# Mutations in a minibinder designed against a Mycolicibacterium phocaicum barrel-like protein

Target sequence: MSTTPGRPAWTSGLPGPGDQFIFSGDVFDRQGGTKLGRTAGQCTTLSGNATSGDVSCTETFILDGGQISVQTLADRAAVFSKGETVPMSIVGGSGKYSKARGDGTVQVPPEVPNQTDANFVLNVLTN

Starting binder sequence: MFLNIDLYAVPDGVKFVPDGRIILILTEREIFYDDDGNVVETLVISRITVYDPDDDEYYYYRVRRYFDEDGNLLARIEEEVDEDDLDR

Backbone model:
Amino acid sequence: MSTTPGRPAWTSGLPGPGDQFIFSGDVFDRQGGTKLGRTAGQCTTLSGNATSGDVSCTETFILDGGQISVQTLADRAAVFSKGETVPMSIVGGSGKYSKARGDGTVQVPPEVPNQTDANFVLNVLTN
Amino acid sequence: MFLNIDLYAVPDGVKFVPDGRIILILTEREIFYDDDGNVVETLVISRITVYDPDDDEYYYYRVRRYFDEDGNLLARIEEEVDEDDLDR
Repeated sequence: MSTTPGRPAWTSGLPGPGDQFIFSGDVFDRQGGTKLGRTAGQCTTLSGNATSGDVSCTETFILDGGQISVQTLADRAAVFSKGETVPMSIVGGSGKYSKARGDGTVQVPPEVPNQTDANFVLNVLTN
Repeated sequence: MFLNIDLYAVPDGVKFVPDGRIILILTEREIFYDDDGNVVETLVISRITVYDPDDDEYYYYRVRRYFDEDGNLLARIEEEVDEDDLDR
């Protein structure tokens, strides 16, 4: 098995305004756990350079019985470079999550560069 | 009604980088179980295609990540590969 250890070869270059990540995939109750549904969304870099700037993300989770939508505006380095846990807003839902509101957090694991995984904790208030 | 929901997302996606590169990331998971049905290990494979407009070329990468039964990262191996090898 041939490797290039420690080098994120395909991520070279400075992030900047207009940089976009469009994504979809599965969500689980934990890494290595049970599939709970699917997700899709986008993140767009709004400002800054490699060490500063804002990122705007929106995402919808398709879960058993309904959907939950979230969004955040966050420090890009905090999310993607430092792996910090940042707040998100719950902006709506459908089905059994109708009228969903509340807050949550997202963390992109910091230990693996270029990883697309994300951990979410959602505190949902619904009817 | 108050609910607390934990979610772990493993998405595929496309990145558009300001220098013009387009990066496609496709990820799959293979879960290994013991004889009793308990998770022993998870292999997550990300297959990455990059179009670089500066040289009008495509580059391909494969990232394998191995996790133990608790979800701890055991190893991460990144390789640049040829297109024909990407699905291996």

The target was an allene oxide cyclase barrel-like domain-containing protein from Mycolicibacterium phocaicum, possibly a single domain of it. In the starting complex, the first strand of the 88-residue binder formed backbone hydrogen bonds with two target segments, Q20 to F28 and T116 to T126. The binder's other strands met target loops around W10, Q31 and P113. All structures and binding changes described here were computational predictions, not experimental observations.

Each design was made from, and compared with, the current lead, which at first was the starting binder. Mutations always refer to the binder.

## Design 1: I23F and I48M

Our read on I23F with I48M was a probable large loss in predicted affinity. Both isoleucines, on the binder's second and third strands, had rested against target W10. F23 preserved that contact, whereas M48 left it and only grazed target N114. Binder V14 also lost its backbone pairing with target I22. Compact, branched side chains may have fitted the tryptophan better, but the two mutations could not be judged separately. Neither was kept.

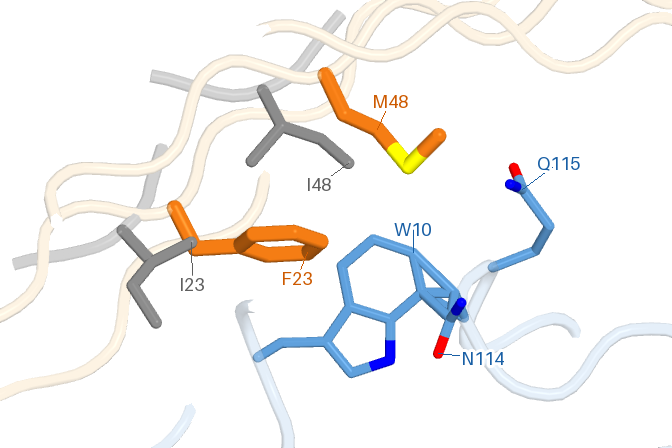
I23F and I48M near target W10, N114 and Q115, with old side chains in gray, new ones in orange and target residues in blue. Each close-up shows one of several predicted models, with close polar atoms joined by dashes; the discussion ignores those that don't recur across predictions.

## Design 2: Y8K and K15F

Relative to the current lead, Y8K with K15F strengthened the predicted association. Both lay on the first strand. K8 retained the backbone pairing with target F28 and contact with target R30 and N119, but gave up the tyrosine's hydrogen bonds to target Q31 and D117. F15 reached target F21 and F23, where the lysine had touched only F21. An aromatic ring among these phenylalanines was a plausible source of the gain, although neither mutation was tested alone. This design became the lead.

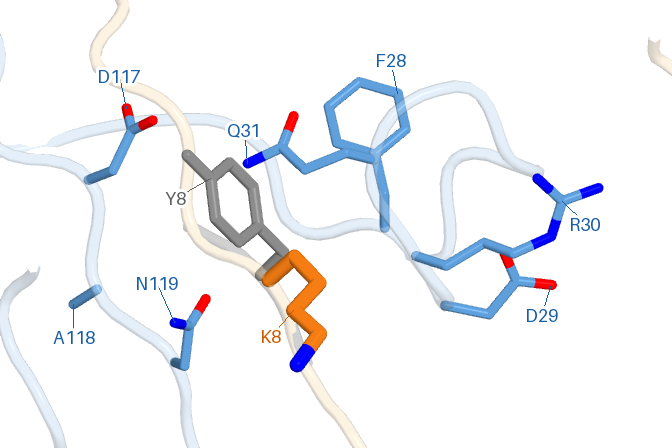
Y8K with target F28, R30, Q31, D117 and N119.

## Design 3: L7V

Predicted binding after L7V was far worse than that of the current lead. The leucine, on the first strand, had occupied a hydrophobic patch formed by target V27, L36 and F61 while its backbone paired with target F120. The model could not place the variant reliably, so no new contacts could be read. Valine's shorter reach may have mattered in this background. The lead was unchanged.

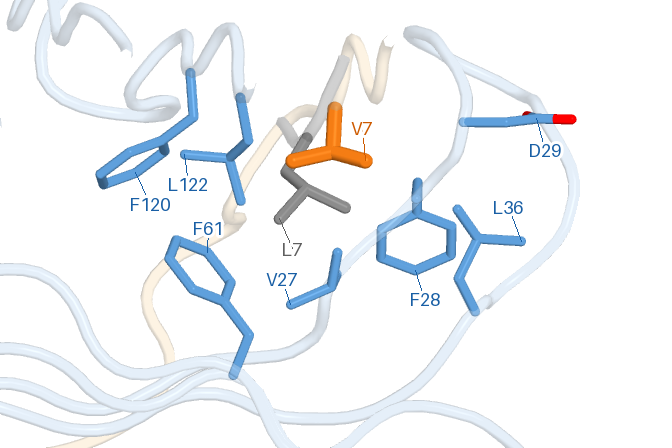
L7V with target V27, L36, F61 and F120.

## Design 4: D12E and V17Q

D12E with V17Q probably brought a loss in predicted affinity. Binder D12, on the first strand, had formed a salt bridge with target R38 and backbone bonds with target S24 and G25. The longer glutamate lost R38 and G25 while staying close to the like charge of target D26. Q17 only brushed target F21, against which the valine had rested, and neighboring binder F16 lost its hold on target I22. Either mutation could have been responsible, and both were dropped.

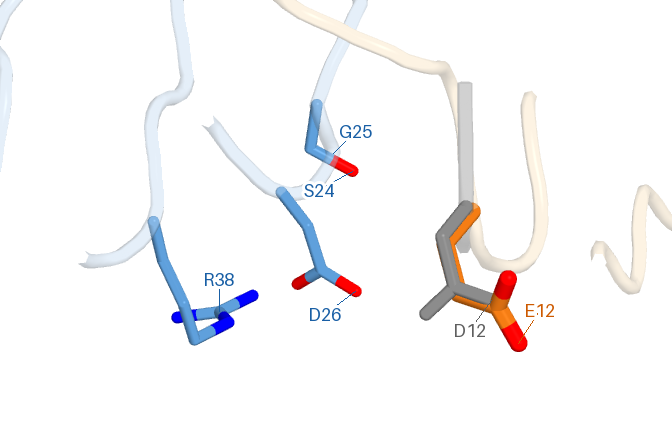
D12E with target S24, G25, D26 and R38.

## Design 5: A9V

Compared with the current lead, A9V weakened the modelled association. The alanine, midway along the first strand, had paired with the backbone of target A118 and touched target A118 and F120. Valine kept the pairing and the F120 contact and reached target T39. The contacts did not explain the loss, though branching next to the backbone may have been awkward here. Alanine was retained.

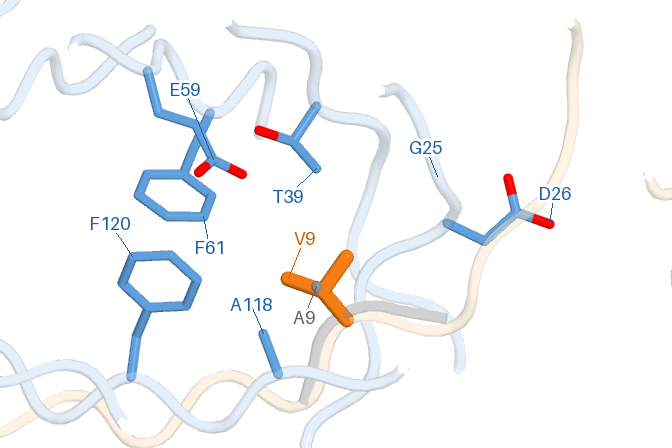
A9V with target T39, A118 and F120.

## Design 6: L7P and F15A

With L7P and F15A, predicted binding fell far below that of the current lead, and no trustworthy arrangement of the complex emerged. Proline lacks the amide hydrogen used in strand pairing and probably disturbed the link between binder residue 7 and target F120. Alanine at 15 removed the ring that had met target F21 and F23. Their separate costs were unknown, and both were discarded.

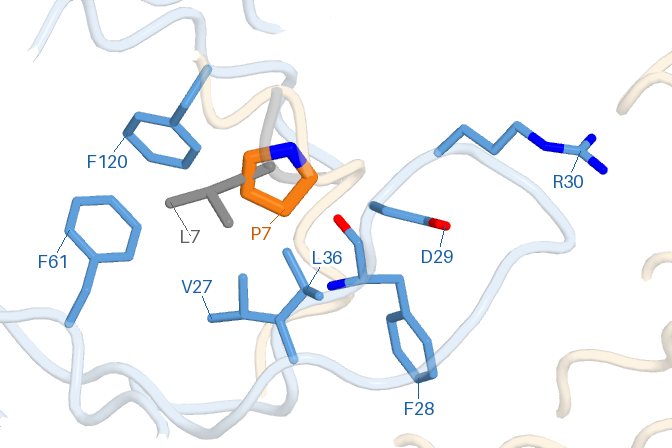
L7P with target V27, L36, F61 and F120.

## Design 7: P11A

Our read on P11A was a probable gain in predicted affinity. The proline had leaned on target T116 and D117 without pairing backbone to backbone. Alanine formed that pairing with target T116, the binder shifted its position, and binder K8 gained a hydrogen bond to target N119. Supplying an amide hydrogen within the first strand likely let it join the target's sheet more completely. This design became the lead.

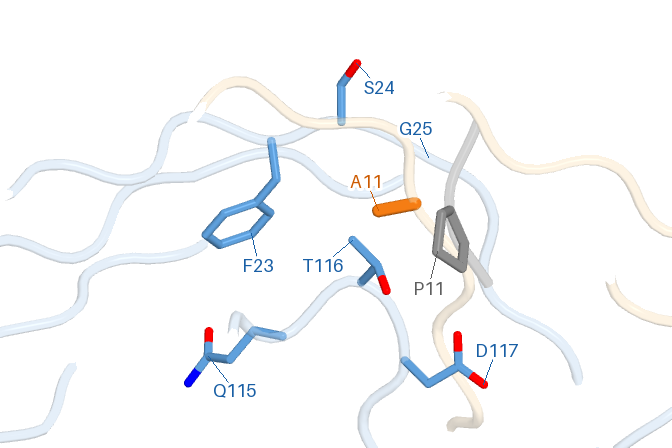
P11A with target F23, T116 and D117.

## Design 8: A9N

Relative to the current lead, A9N greatly weakened the predicted association. Asparagine preserved the backbone bond to target A118 and added contact with target A118 and F120. Farther along the strand, the backbone partner of target I22 changed from binder V14 to F15. A short polar amide may have been poorly satisfied beside these nonpolar residues, straining the strand. The mutation was not kept.

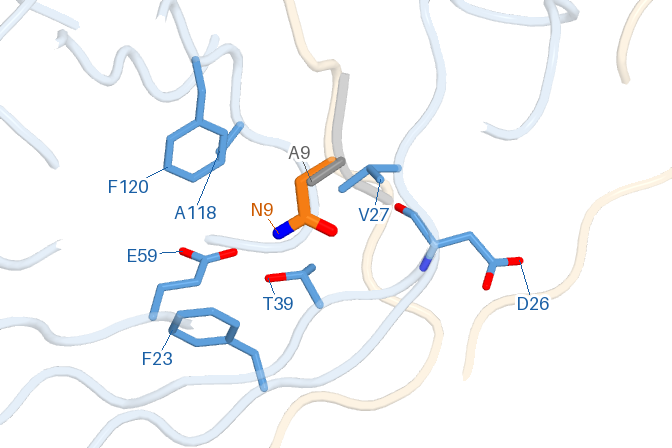
A9N with target F23, T39, A118 and F120.

## Design 9: L7V in the P11A background

Predicted binding after L7V was on par with that of the current lead. Valine gave up the leucine's contacts with target L36 and F61, but still touched target V27, kept its backbone pairing and lay against target F120. The same mutation had been very costly in design 3, which differed only in having proline at 11. The improved strand pairing may have made the binder less dependent on leucine's reach. Leucine stayed in the lead.

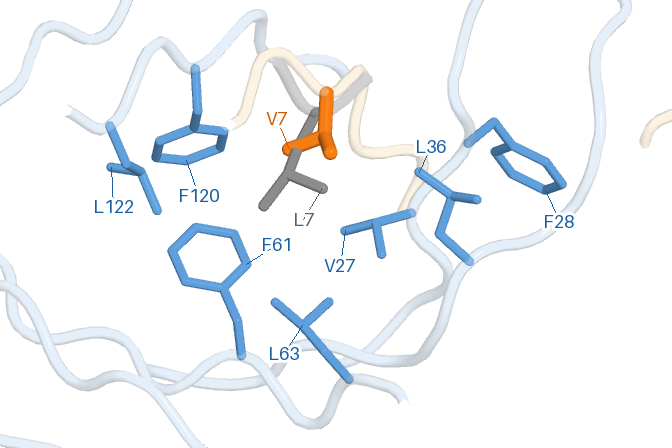
L7V with target V27, L36, F61 and F120.

## Design 10: F67Y

F67Y probably brought a gain in predicted affinity. The phenylalanine, on the binder's fourth strand, had contacted target Q31. Tyrosine kept this contact and also touched and hydrogen-bonded to target E111, which binder R65 now reached as well. The added hydroxyl appeared well suited to an acidic partner on this loop. This design became the lead.

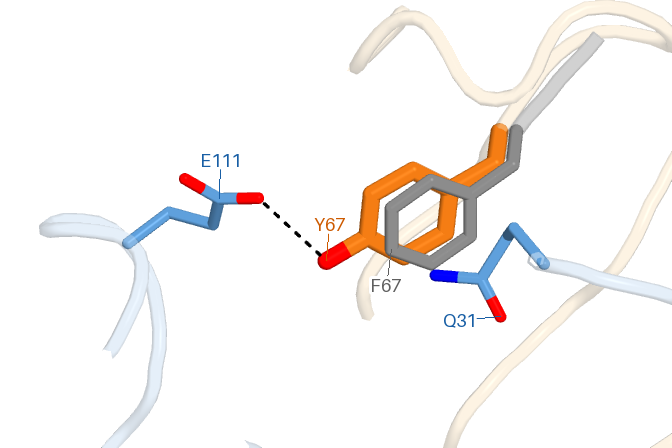
F67Y with target Q31 and E111.

## Design 11: F2L

Compared with the current lead, F2L did not appreciably alter the predicted association. Both side chains lay against target L125 near the start of the first strand, suggesting that this hydrophobic contact did not require an aromatic ring. Phenylalanine was retained.

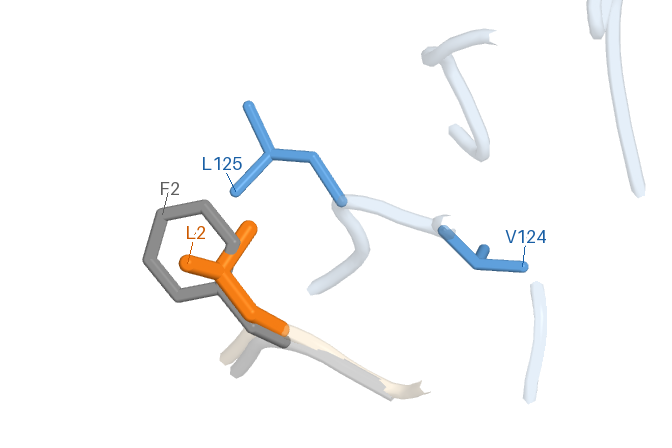
F2L with target V124 and L125.

## Design 12: K8H and A11V

Predicted binding after K8H with A11V was better than that of the current lead. Histidine kept the lysine's interactions with target F28, R30, Q31 and N119, adding side-chain contact with F28 and a hydrogen bond to Q31. Valine preserved the backbone pairing with target T116 and, where alanine had touched only target F23, also met F21, S24, G25 and T116. A polar ring and a fuller hydrophobic side chain each seemed to suit their surroundings, but their contributions were not separated. Both were carried forward in the new lead.

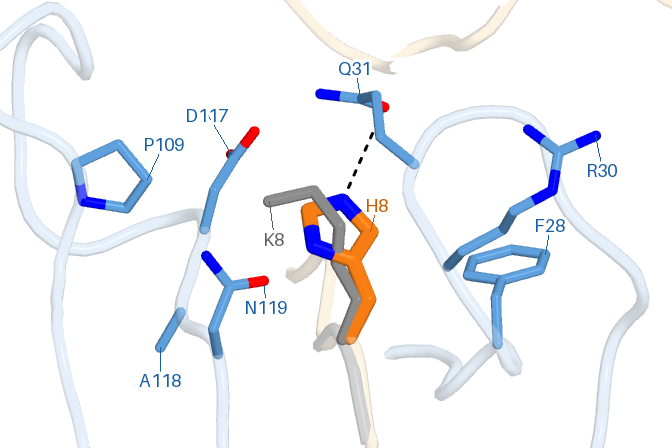
K8H with target F28, R30, Q31 and N119.

## Design 13: F16D

Our read on F16D was a probable large loss in predicted affinity. Near the end of the first strand, the phenylalanine had covered target I22 and paired with the backbone of target Q20. Aspartate made no persistent contact with the target, and binder V11 lost touch with target F21. Replacing a hydrophobic ring with a charge probably released this end of the strand. The lead was unchanged.

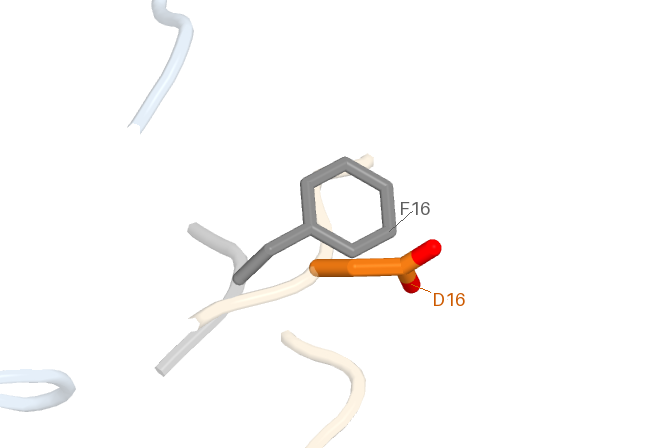
F16D, with the old binder laid onto the new pose and no target residue close enough to be drawn.

## Design 14: R21Q

Relative to the current lead, R21Q weakened the predicted association. The arginine, on the second strand, had hydrogen-bonded to the backbone of target A9, which the shorter glutamine scarcely reached. The bond between binder E78 and target W10 also disappeared. Arginine's length and hydrogen-bond donors may have helped secure this target loop, and it was retained.

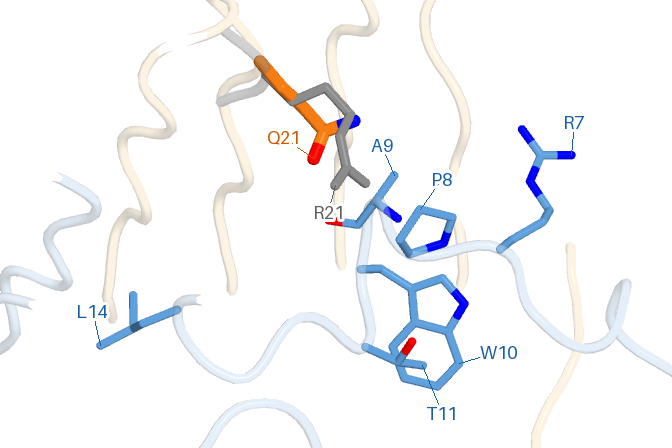
R21Q with target P8, A9 and W10.

## Design 15: A9K

After A9K, predicted binding was about equal to that of the current lead. Lysine kept the backbone pairing with target A118, ran past target F23, T39 and F120, and formed a salt bridge with target E59. Size alone therefore could not explain the losses with valine and asparagine in earlier backgrounds. A flexible chain delivering its charge to E59 may have offset the cost of entering this space. Alanine stayed in the lead.

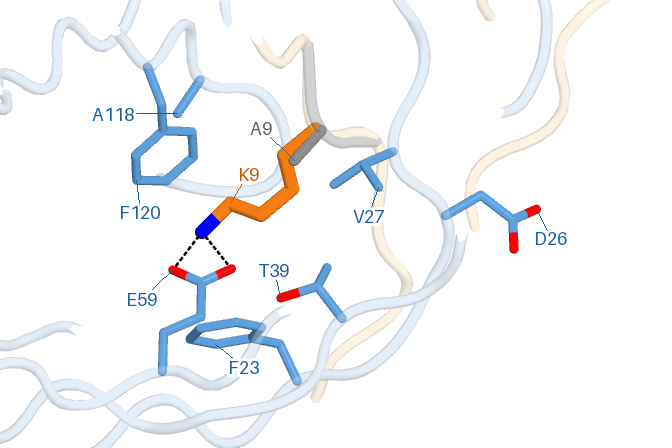
A9K with target F23, T39, E59, A118 and F120.

## Design 16: L7R and R21V

L7R with R21V probably brought a large loss in predicted affinity, and the model found no dependable placement for the binder. Arginine at 7 would have brought a charge to the hydrophobic patch at target V27 and F61. Valine at 21 could not replace the side-chain hydrogen bond to target A9. Both were plausible liabilities, and neither was kept.

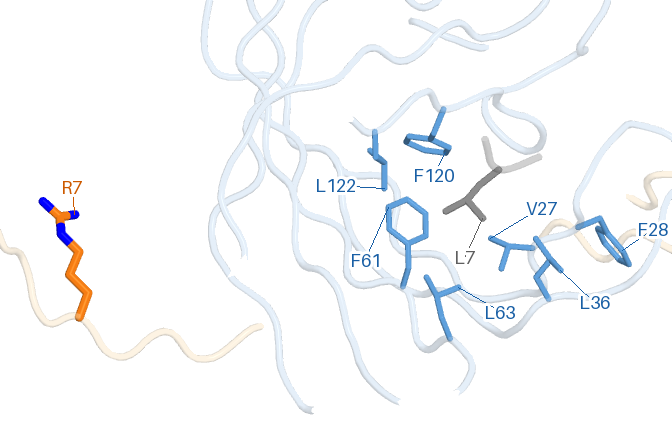
L7R, with the variant laid onto the earlier design's pose, beside target V27, F61 and F120.

## Design 17: V39Q

Compared with the current lead, V39Q left the predicted association essentially unchanged. The valine, in a binder loop, had only skimmed target R30 and G32. Glutamine hydrogen-bonded to R30 and the G32 backbone, while binder H8 lost its bond to target Q31. The new bonds may have done little more than replace bonds to water and offset that loss. The mutation was not adopted.

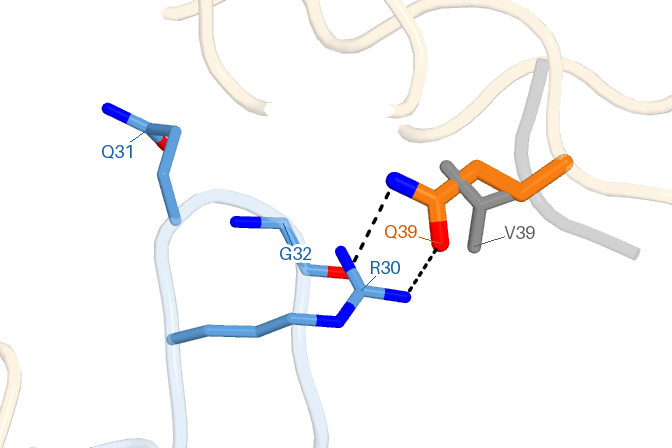
V39Q with target R30, Q31 and G32.

## Design 18: P18I and R76T

Predicted binding after P18I with R76T was far worse than that of the current lead. In the loop after the first strand, isoleucine exchanged the proline's contact with target D19 for target G13, L14 and P15. On the fifth strand, threonine lost the arginine's contact and hydrogen bond with target E111. The binder shifted, and its H8 and V11 each lost contacts. Either a looser loop or the missing arginine could have accounted for this, and both mutations were dropped.

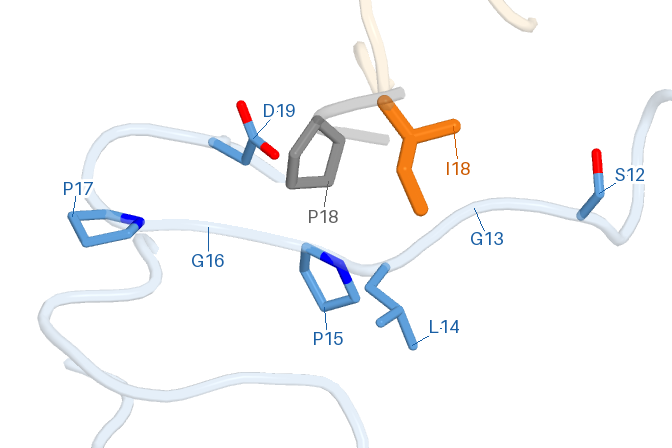
P18I with target G13, L14, P15 and D19.

## Design 19: D54G

Our read on D54G was probably no real difference in predicted affinity. Neither residue at this binder loop position made lasting contact with the target, consistent with the neutral result. The lead was unchanged.

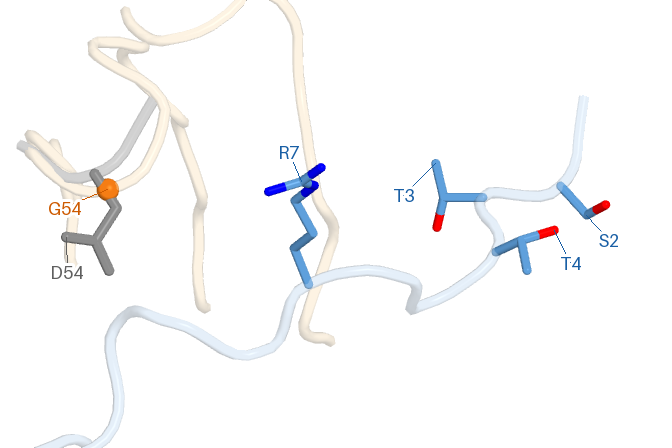
D54G with target S2, T3, T4 and R7.

## Final design

Design 12 was the best overall. It differed from the start by Y8H, P11V, K15F and F67Y, was predicted to bind far better, and had a confidently modelled interface.

Final binder sequence: MFLNIDLHAVVDGVFFVPDGRIILILTEREIFYDDDGNVVETLVISRITVYDPDDDEYYYYRVRRYYDEDGNLLARIEEEVDEDDLDR

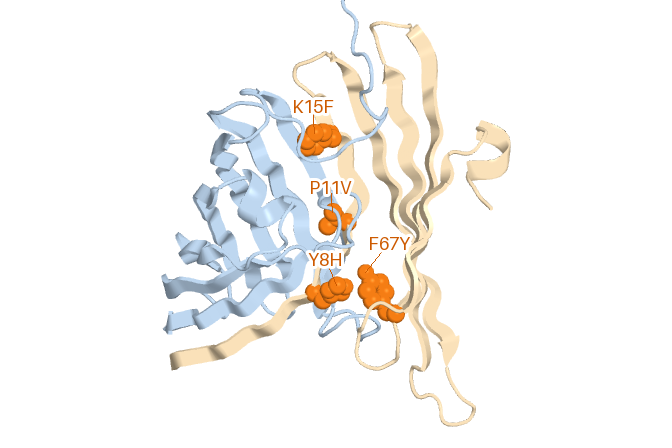
The final complex, with the target in pale blue, the binder in pale orange and side chains that differ from the start as orange spheres.

## What the predictions favored

Above all, the predictions favored a first strand able to pair with both target segments. Position 11 did better with a free backbone amide than with proline, and valine there, together with histidine at 8, gave the best design. Position 7 suited an aliphatic residue facing target V27 and F61, with leucine the safer choice across backgrounds. Position 9 accepted alanine, or lysine reaching target E59. Phenylalanine was favored at 16, over target I22, and possibly at 15, beside target F21.

Beyond that strand, the predictions favored tyrosine at 67 for bonding to target E111 and arginine at 21 for reaching the backbone of target A9. Paired mutations gave weaker support for keeping binder D12, V17, P18 and R76, and the isoleucines at 23 and 48 beside target W10. Binder positions 2, 39 and 54 tolerated the substitutions tried.

The choices to avoid, by these predictions, were proline at 11, valine or asparagine at 9, aspartate at 16 and glutamine at 21, and probably proline or arginine at 7.